Target, a phosphopantetheine-containing protein from Actinomycetes (possibly a single domain): MAVYEGAVAQVWADVIGVDVSEVDTVTSFFDVGGNSFLLIKLVDELNSVLGIETDIVALLEYSTIEEFVAHCNSRLDRAESEPA

Starting nanobody: QVQLVESGGGLVQAGGSLRLSCTASGRTDSINLMAWFRQAPGKEREFLATVIVEDGSTYYMDSVKGRFTISRDKGKNTVYLQMDSLKPEDTAVYYCTAIDLRGPWELYWGQGTQVTVSS

The site is mostly helical. Target F30, F37, I40, V43, I56, V57 and L60 form a hydrophobic surface, bordered by polar S36, D44, N47 and D55. The nanobody covers it with all three CDRs and part of its framework, whose E44 forms salt bridges with target R75 and R78.

All structures and binding effects here come from computation, not experiment. Numbering runs sequentially along each chain rather than by an antibody scheme. Mutations are always in the binder, and the parent sequence is the best design so far.

## Mutant 1

N32R, I52L and W105Y change one residue in each CDR. N32 grazes target S36, I52 lies against target F37 and I40, and W105 rests on target L60. The mutant is predicted to perform worse than the parent sequence. Those contacts survive and L52 adds target S36, but binder F47 loses target I56. That loss may contribute, though the contacts offer no clear explanation.

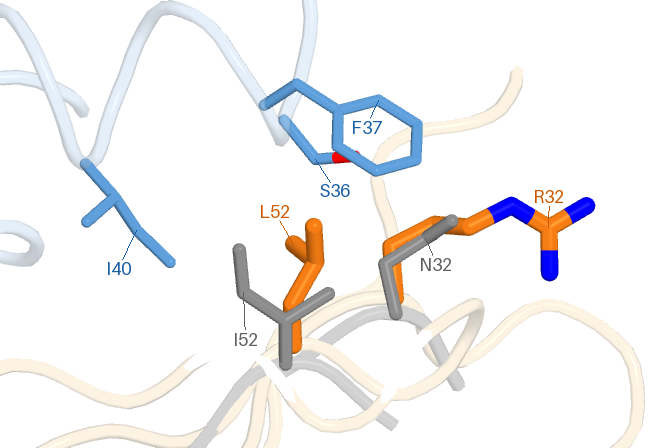
I52L and N32R beside target S36, F37 and I40, with old side chains gray, new ones orange and target residues blue. Each close-up shows one of several predicted models, with close polar atoms joined by dashes; a bond that most other predictions lack is treated as absent in the text.

## Mutant 2

The mutations are E54G, D55W, Y59Q and L101E. Binder E54 and D55 touch target F37, and L101 touches target F30 and S36. Y59 spans target I40, V43 and D44 and hydrogen-bonds to target N47. On this prediction, binding would be much weaker. No reliable pose emerges, perhaps because polar side chains replace both an aromatic ring and a leucine on hydrophobic surface.

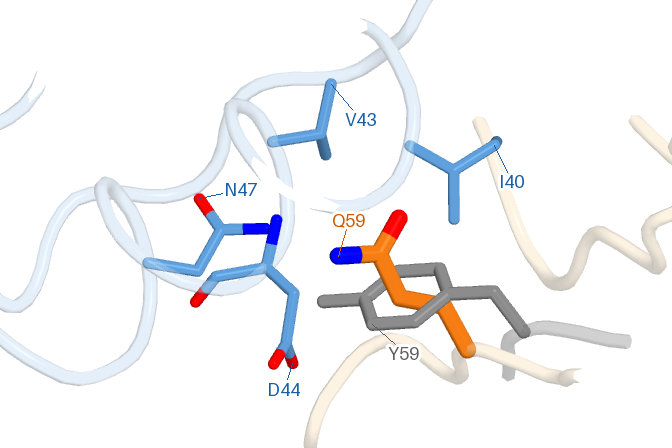
Y59Q beside target I40, V43, D44 and N47.

## Mutant 3

L33H, I52H, E54F and I99W alter L33 on target S36 and I40, the CDR2 contacts with target F37, and I99 on target I56 and L60. Together they are a large predicted loss for binding. The complex cannot be placed with confidence. Rigid rings may fit poorly where aliphatic side chains sat.

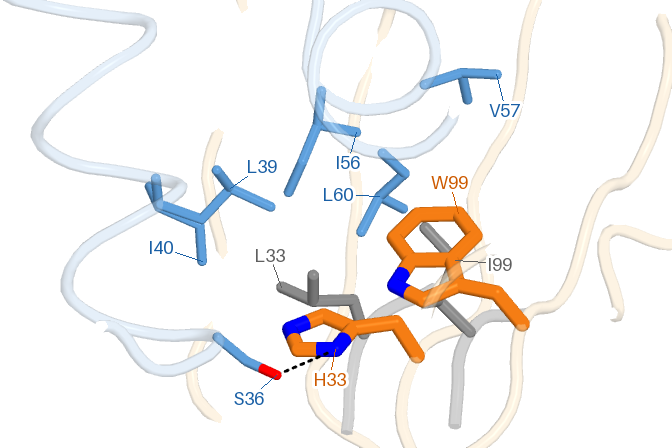
I99W and L33H among target S36, I40, I56 and L60.

## Mutant 4

T50S, E54R, Y59L and I99T affect T50 and Y59 on target I40, E54 on target F37, and I99 on target I56 and L60. The predicted effect is that binding gets much weaker. No dependable pose results. Three side chains shrink, which could leave the hydrophobic surface poorly covered.

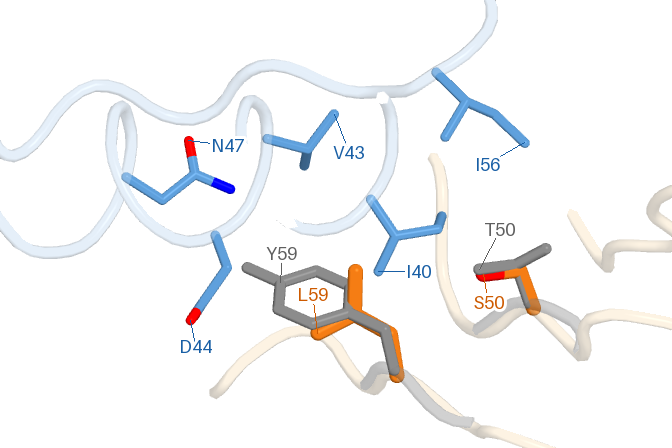
Y59L and T50S, laid onto the parent pose, near target I40, V43, D44 and N47.

## Mutant 5

L33P, T50V and Y59K replace three residues that all touch target I40. Predicted binding goes down sharply, and the pose is uncertain. Proline may distort CDR1, while lysine lacks the flat packing face of tyrosine.

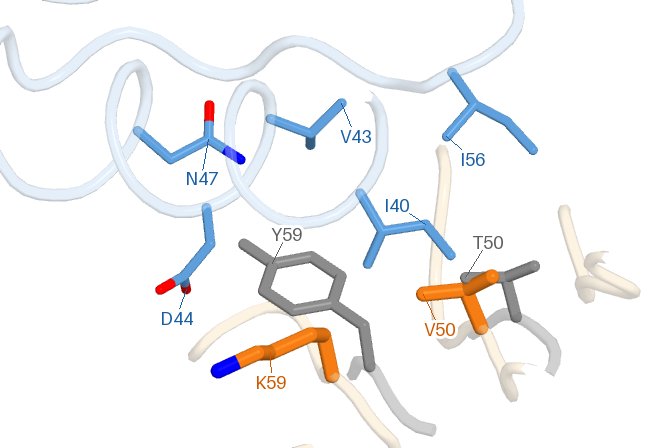
Y59K and T50V near target I40, V43, D44 and N47.

## Mutant 6

This mutant carries N32Y, A35P, Y59R and L107E. N32 and A35 only brush target S36 and I56, respectively, while Y59 covers target I40 to D44 and L107 touches target V57. It performs far worse than the parent sequence in the model, with no trustworthy pose. New charges on hydrophobic surface, or proline at the edge of a strand, could be responsible.

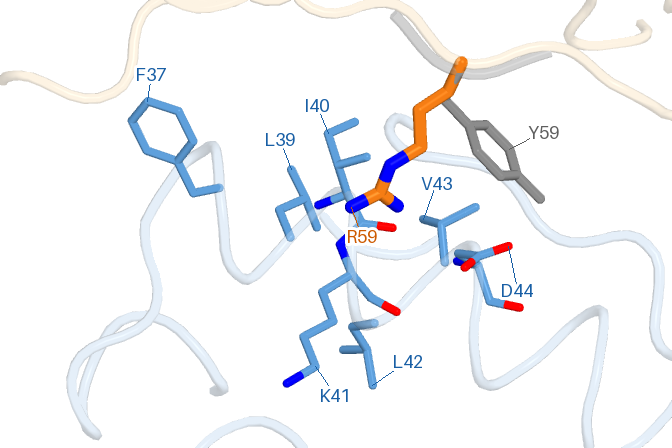
Y59R, laid onto the parent pose, near target I40, K41, V43 and D44.

## Mutant 7

D55V, Y59H and L107F change the contacts with target F37, the I40 to N47 stretch, and V57, respectively. They are predicted to make binding much weaker. No convincing pose forms. Histidine keeps a ring at binder position 59 but may be too short and polar to stand in for tyrosine.

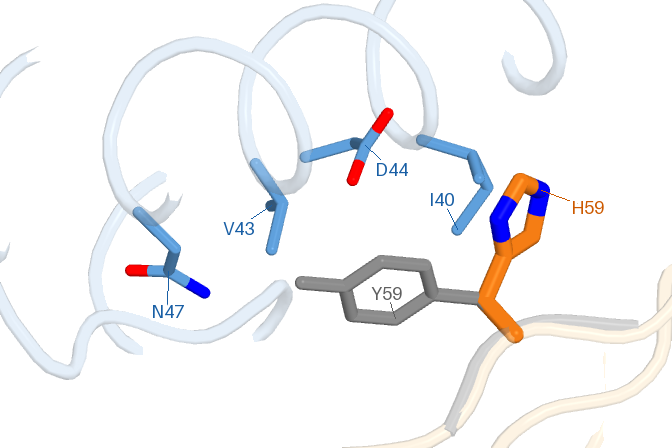
Y59H, laid onto the parent pose, beside target I40, V43, D44 and N47.

## Mutant 8

The mutations are N32D, I52R, W105P and L107N. N32 grazes target S36, I52 touches target F37 and I40, W105 touches target L60, and L107 touches target V57. The set is a predicted gain for binding and becomes the parent sequence.

R52 keeps the isoleucine's contacts, and also packs against and hydrogen-bonds to target S36. Arginine plausibly suits this border because its long stem can cover hydrophobic surface while its tip meets a polar group. P105 reaches target F30, N107 takes over target L60, and D32 still only grazes target S36. No mutation can be credited alone.

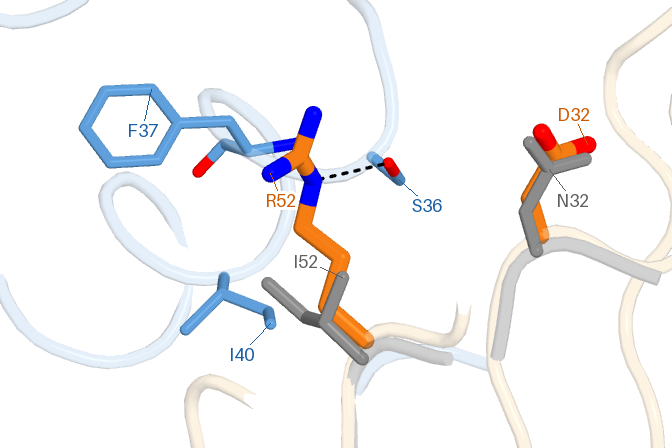
I52R and N32D beside target S36, F37 and I40.

## Mutant 9

I99Y, L101Q and E106Q all fall in CDR3. I99 sits on target I56 and L60, L101 now meets target F30, N35 and S36, and E106 skims target L60. Binding is expected to get much weaker. The pose is unresolved, possibly because tyrosine crowds one pocket while glutamine packs poorly in the other.

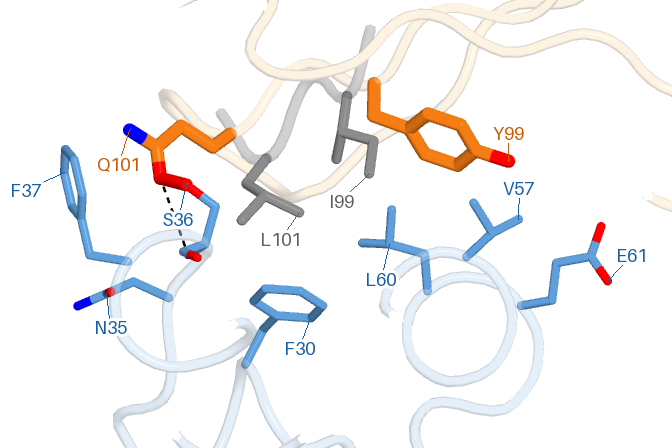
L101Q and I99Y near target F30, N35, S36, V57 and L60.

## Mutant 10

L33I, T50A, Y59W and I99R alter three contacts with target I40, plus that of I99 with target I56 and L60. Computed binding drops steeply, leaving no reliable pose. Burying arginine against hydrophobic residues is one plausible cost, and the bulk of tryptophan another.

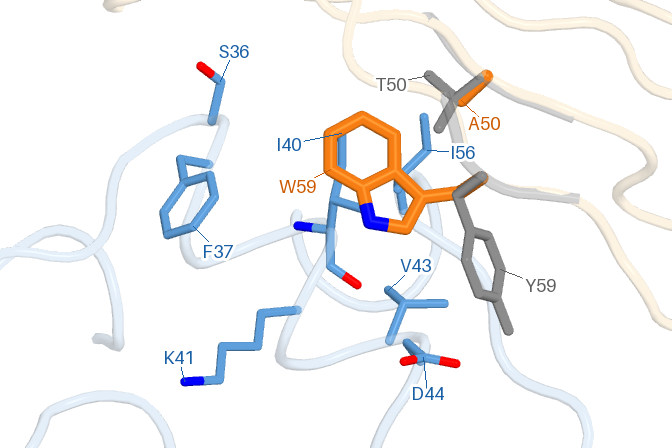
Y59W and T50A, laid onto the parent pose, near target I40, V43, D44 and I56.

## Mutant 11

L33F, R52K, Y59F and I99V replace L33 and R52 on target S36 and I40, Y59 with its bond to target N47, and I99 on target I56 and L60. The mutant is predicted to fare far worse than the parent sequence. No confident placement is found. Although these swaps keep each residue's general character, the site may need the exact shapes and hydrogen-bonding groups they remove.

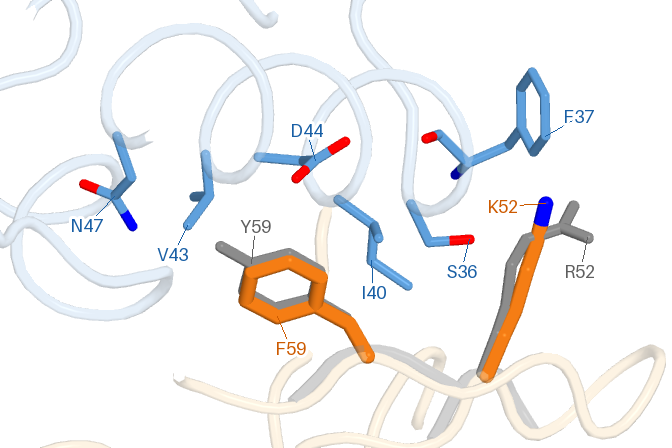
Y59F and R52K, laid onto the parent pose, near target S36, F37, I40, D44 and N47.

## Mutant 12

The mutations are L33I, R52I, Y59L and P105I. L33 touches target S36 and I40, R52 and Y59 hydrogen-bond to target S36 and N47, respectively, and P105 rests on target F30. On this prediction, binding would be weaker. Both hydrogen bonds disappear and I33 loses target I40, although L59 keeps the tyrosine's packing. I105 adds target L60 and binder D55 touches target F37 again, but this extra packing apparently does not compensate.

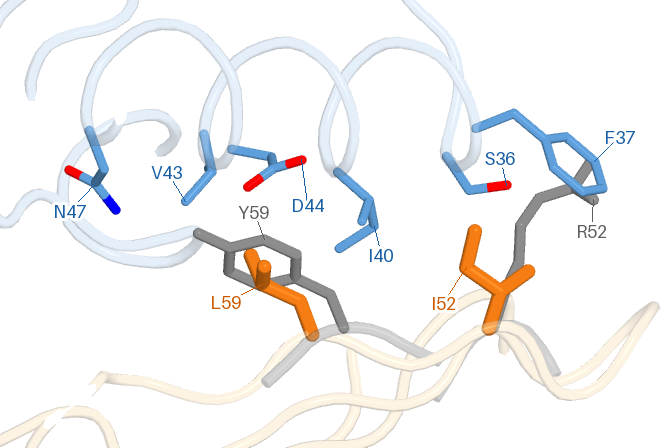
Y59L and R52I beside target S36, F37, I40, V43, D44 and N47.

## Mutant 13

D32S, Y59S and I99V change a glancing contact with target S36 and the packing on target I40, V43, I56 and L60. They are a large modelled loss for binding. The pose is doubtful, probably because the smaller residues at binder positions 59 and 99 leave gaps.

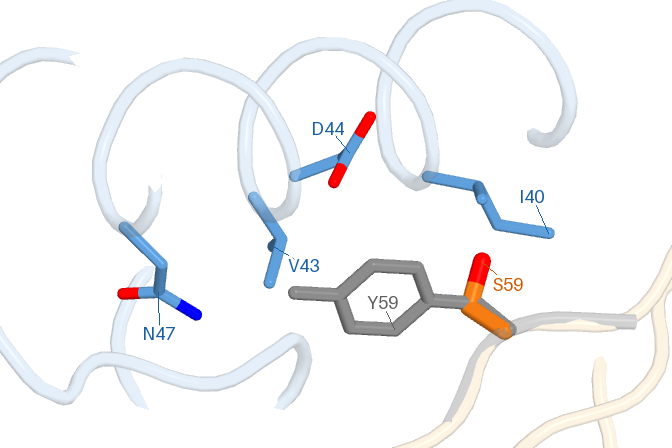
Y59S, laid onto the parent pose, beside target I40, V43, D44 and N47.

## Mutant 14

This mutant combines A35V, Y59L, L101Y and P105G. A35 brushes target I56, Y59 spans target I40 to N47, and L101 and P105 share target F30. The predicted effect is that binding gets much weaker.

The pose shifts. Y101 hydrogen-bonds to target N35 and the backbone of S36, and binder D32 also bonds to target S36. However, L59 only skims target I40, V35 and G105 make no steady contact, and binder T50 and R52 lose their packing on target I40 and bond to target S36, respectively. New bonds at the edge seem a poor trade for central packing.

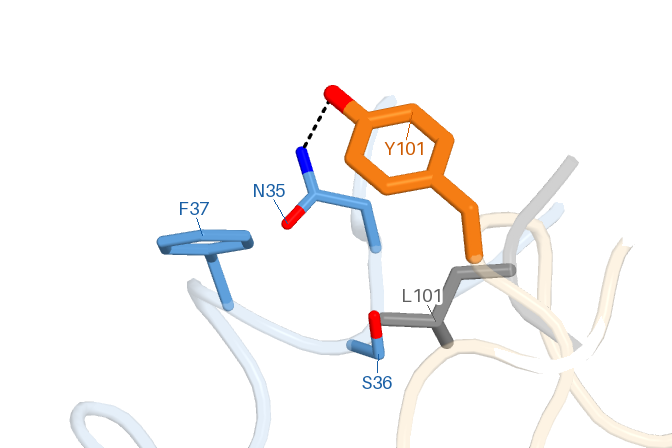
L101Y near target N35, S36 and F37, with the parent binder laid onto the new pose.

## Mutant 15

L33F, P105V and E106L replace L33 on target S36 and I40, P105 on target F30, and E106, which skims target L60. Predicted binding falls a long way, with no credible pose. Phenylalanine may crowd the interface, or losing proline may loosen CDR3.

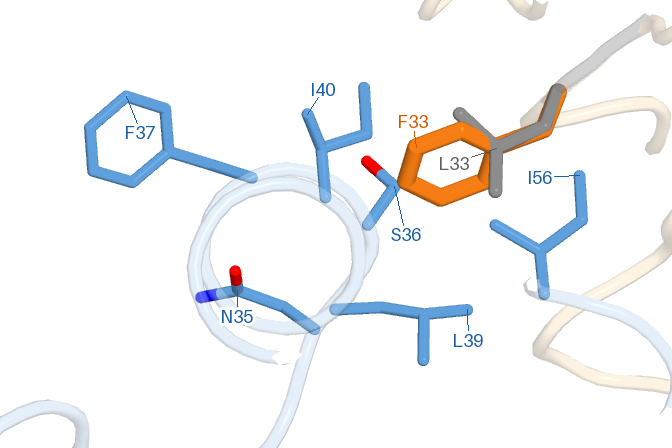
L33F, laid onto the parent pose, near target S36, F37, L39 and I40.

## Mutant 16

T50V, R52S and L101N affect T50 on target I40, R52 on target S36, F37 and I40, and L101 on target F30, N35 and S36. The mutant performs worse than the parent sequence in the prediction. V50 keeps its contact, but S52 and N101 scarcely reach the target. Their lost packing probably outweighs a new hydrogen bond from binder D32 to target S36.

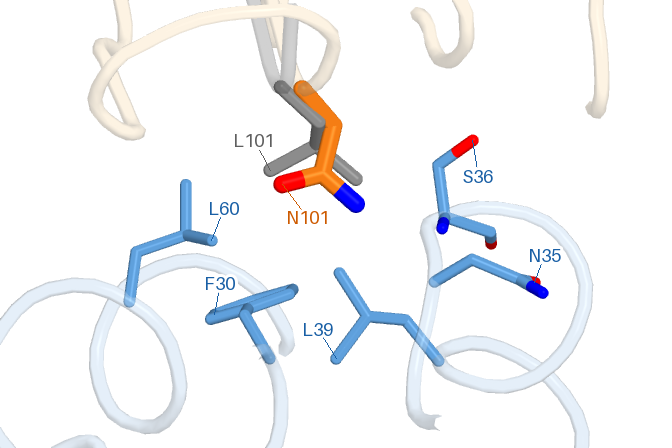
L101N near target F30, N35, S36 and L39.

## Mutant 17

S30L, S57Y and D100I replace one residue in each CDR, none in steady contact with the target. They are predicted to make binding stronger, and the mutant becomes the parent sequence.

Y57 now lies against target I40, while binder Y59 gives up target V43 and hydrogen-bonds to target D44. The added ring is a plausible source of the gain. L30 and I100 still make no steady contact, but could act through loop shape.

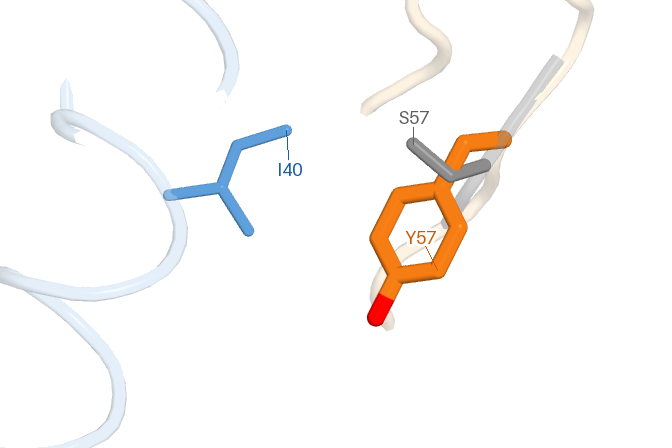
S57Y beside target I40.

## Mutant 18

The mutations are D32K, R52I, Y57G and L101M. D32 grazes target S36, R52 covers target S36, F37 and I40, Y57 touches target I40, and L101 meets target F30, N35 and S36. The set is a large predicted loss for binding.

M101 adds target L39, but G57 loses contact and I52 no longer reaches target S36. Binder Y59 returns to target V43 and N47, dropping its bond to target D44. Framework R45 loses its packing on target V57 and its salt bridge with target E61. These scattered losses probably add up.

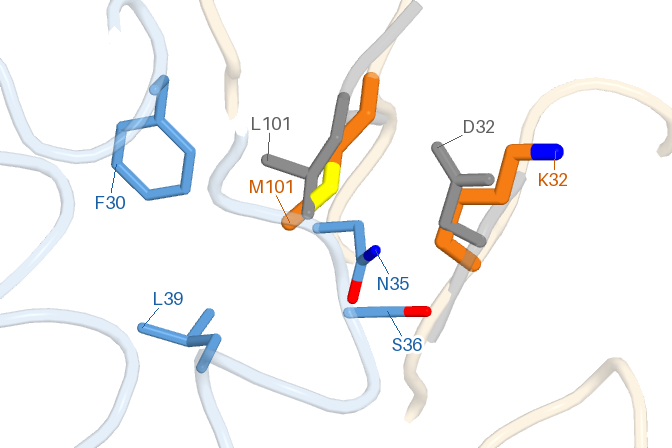
L101M and D32K near target F30, N35, S36 and L39.

## The final design

Mutant 17 is the best overall, carrying S30L, N32D, I52R, S57Y, D100I, W105P and L107N. It is predicted to bind far better than the start, with moderate confidence in the interface.

Final sequence: QVQLVESGGGLVQAGGSLRLSCTASGRTDLIDLMAWFRQAPGKEREFLATVRVEDGYTYYMDSVKGRFTISRDKGKNTVYLQMDSLKPEDTAVYYCTAIILRGPPENYWGQGTQVTVSS

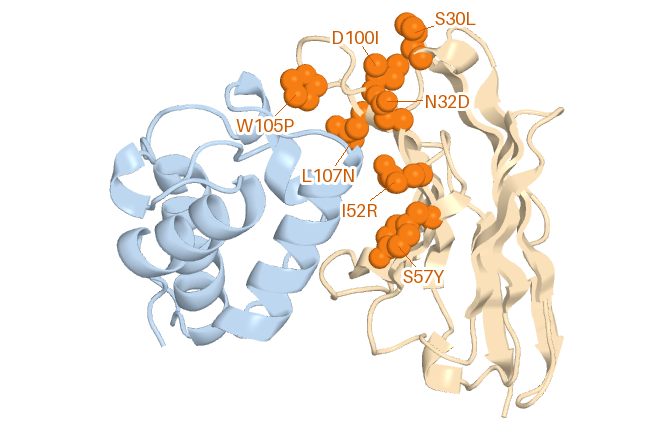
The final complex, with the target pale blue, the binder pale orange and side chains that differ from the start as orange spheres.

The predictions favor close coverage of target I40 by binder L33, T50, R52, Y57 and Y59. Position 59 appears to want tyrosine, which both packs and hydrogen-bonds. Position 52 suits a long arginine spanning target S36, F37 and I40, although its hydrogen bond is absent from the final model.

In CDR3, they favor medium-sized aliphatic residues, with I99 on target I56 and L60 and L101 on target F30, N35 and S36, supported by P105 and N107 near target L60. The framework contributes too. Binder F37, F47 and W109 cover target D55 to V57, binder E44 pairs with target R75 and R78, and binder R45 pairs with target D55 and E61.

Every mutant that replaces binder L33, Y59, I99 or L101 is predicted to bind worse, though none changes one alone. The predictions therefore favor keeping these residues, avoiding charges, extra bulk or gaps at their positions, and extending contact from neighboring residues that do not yet reach the target.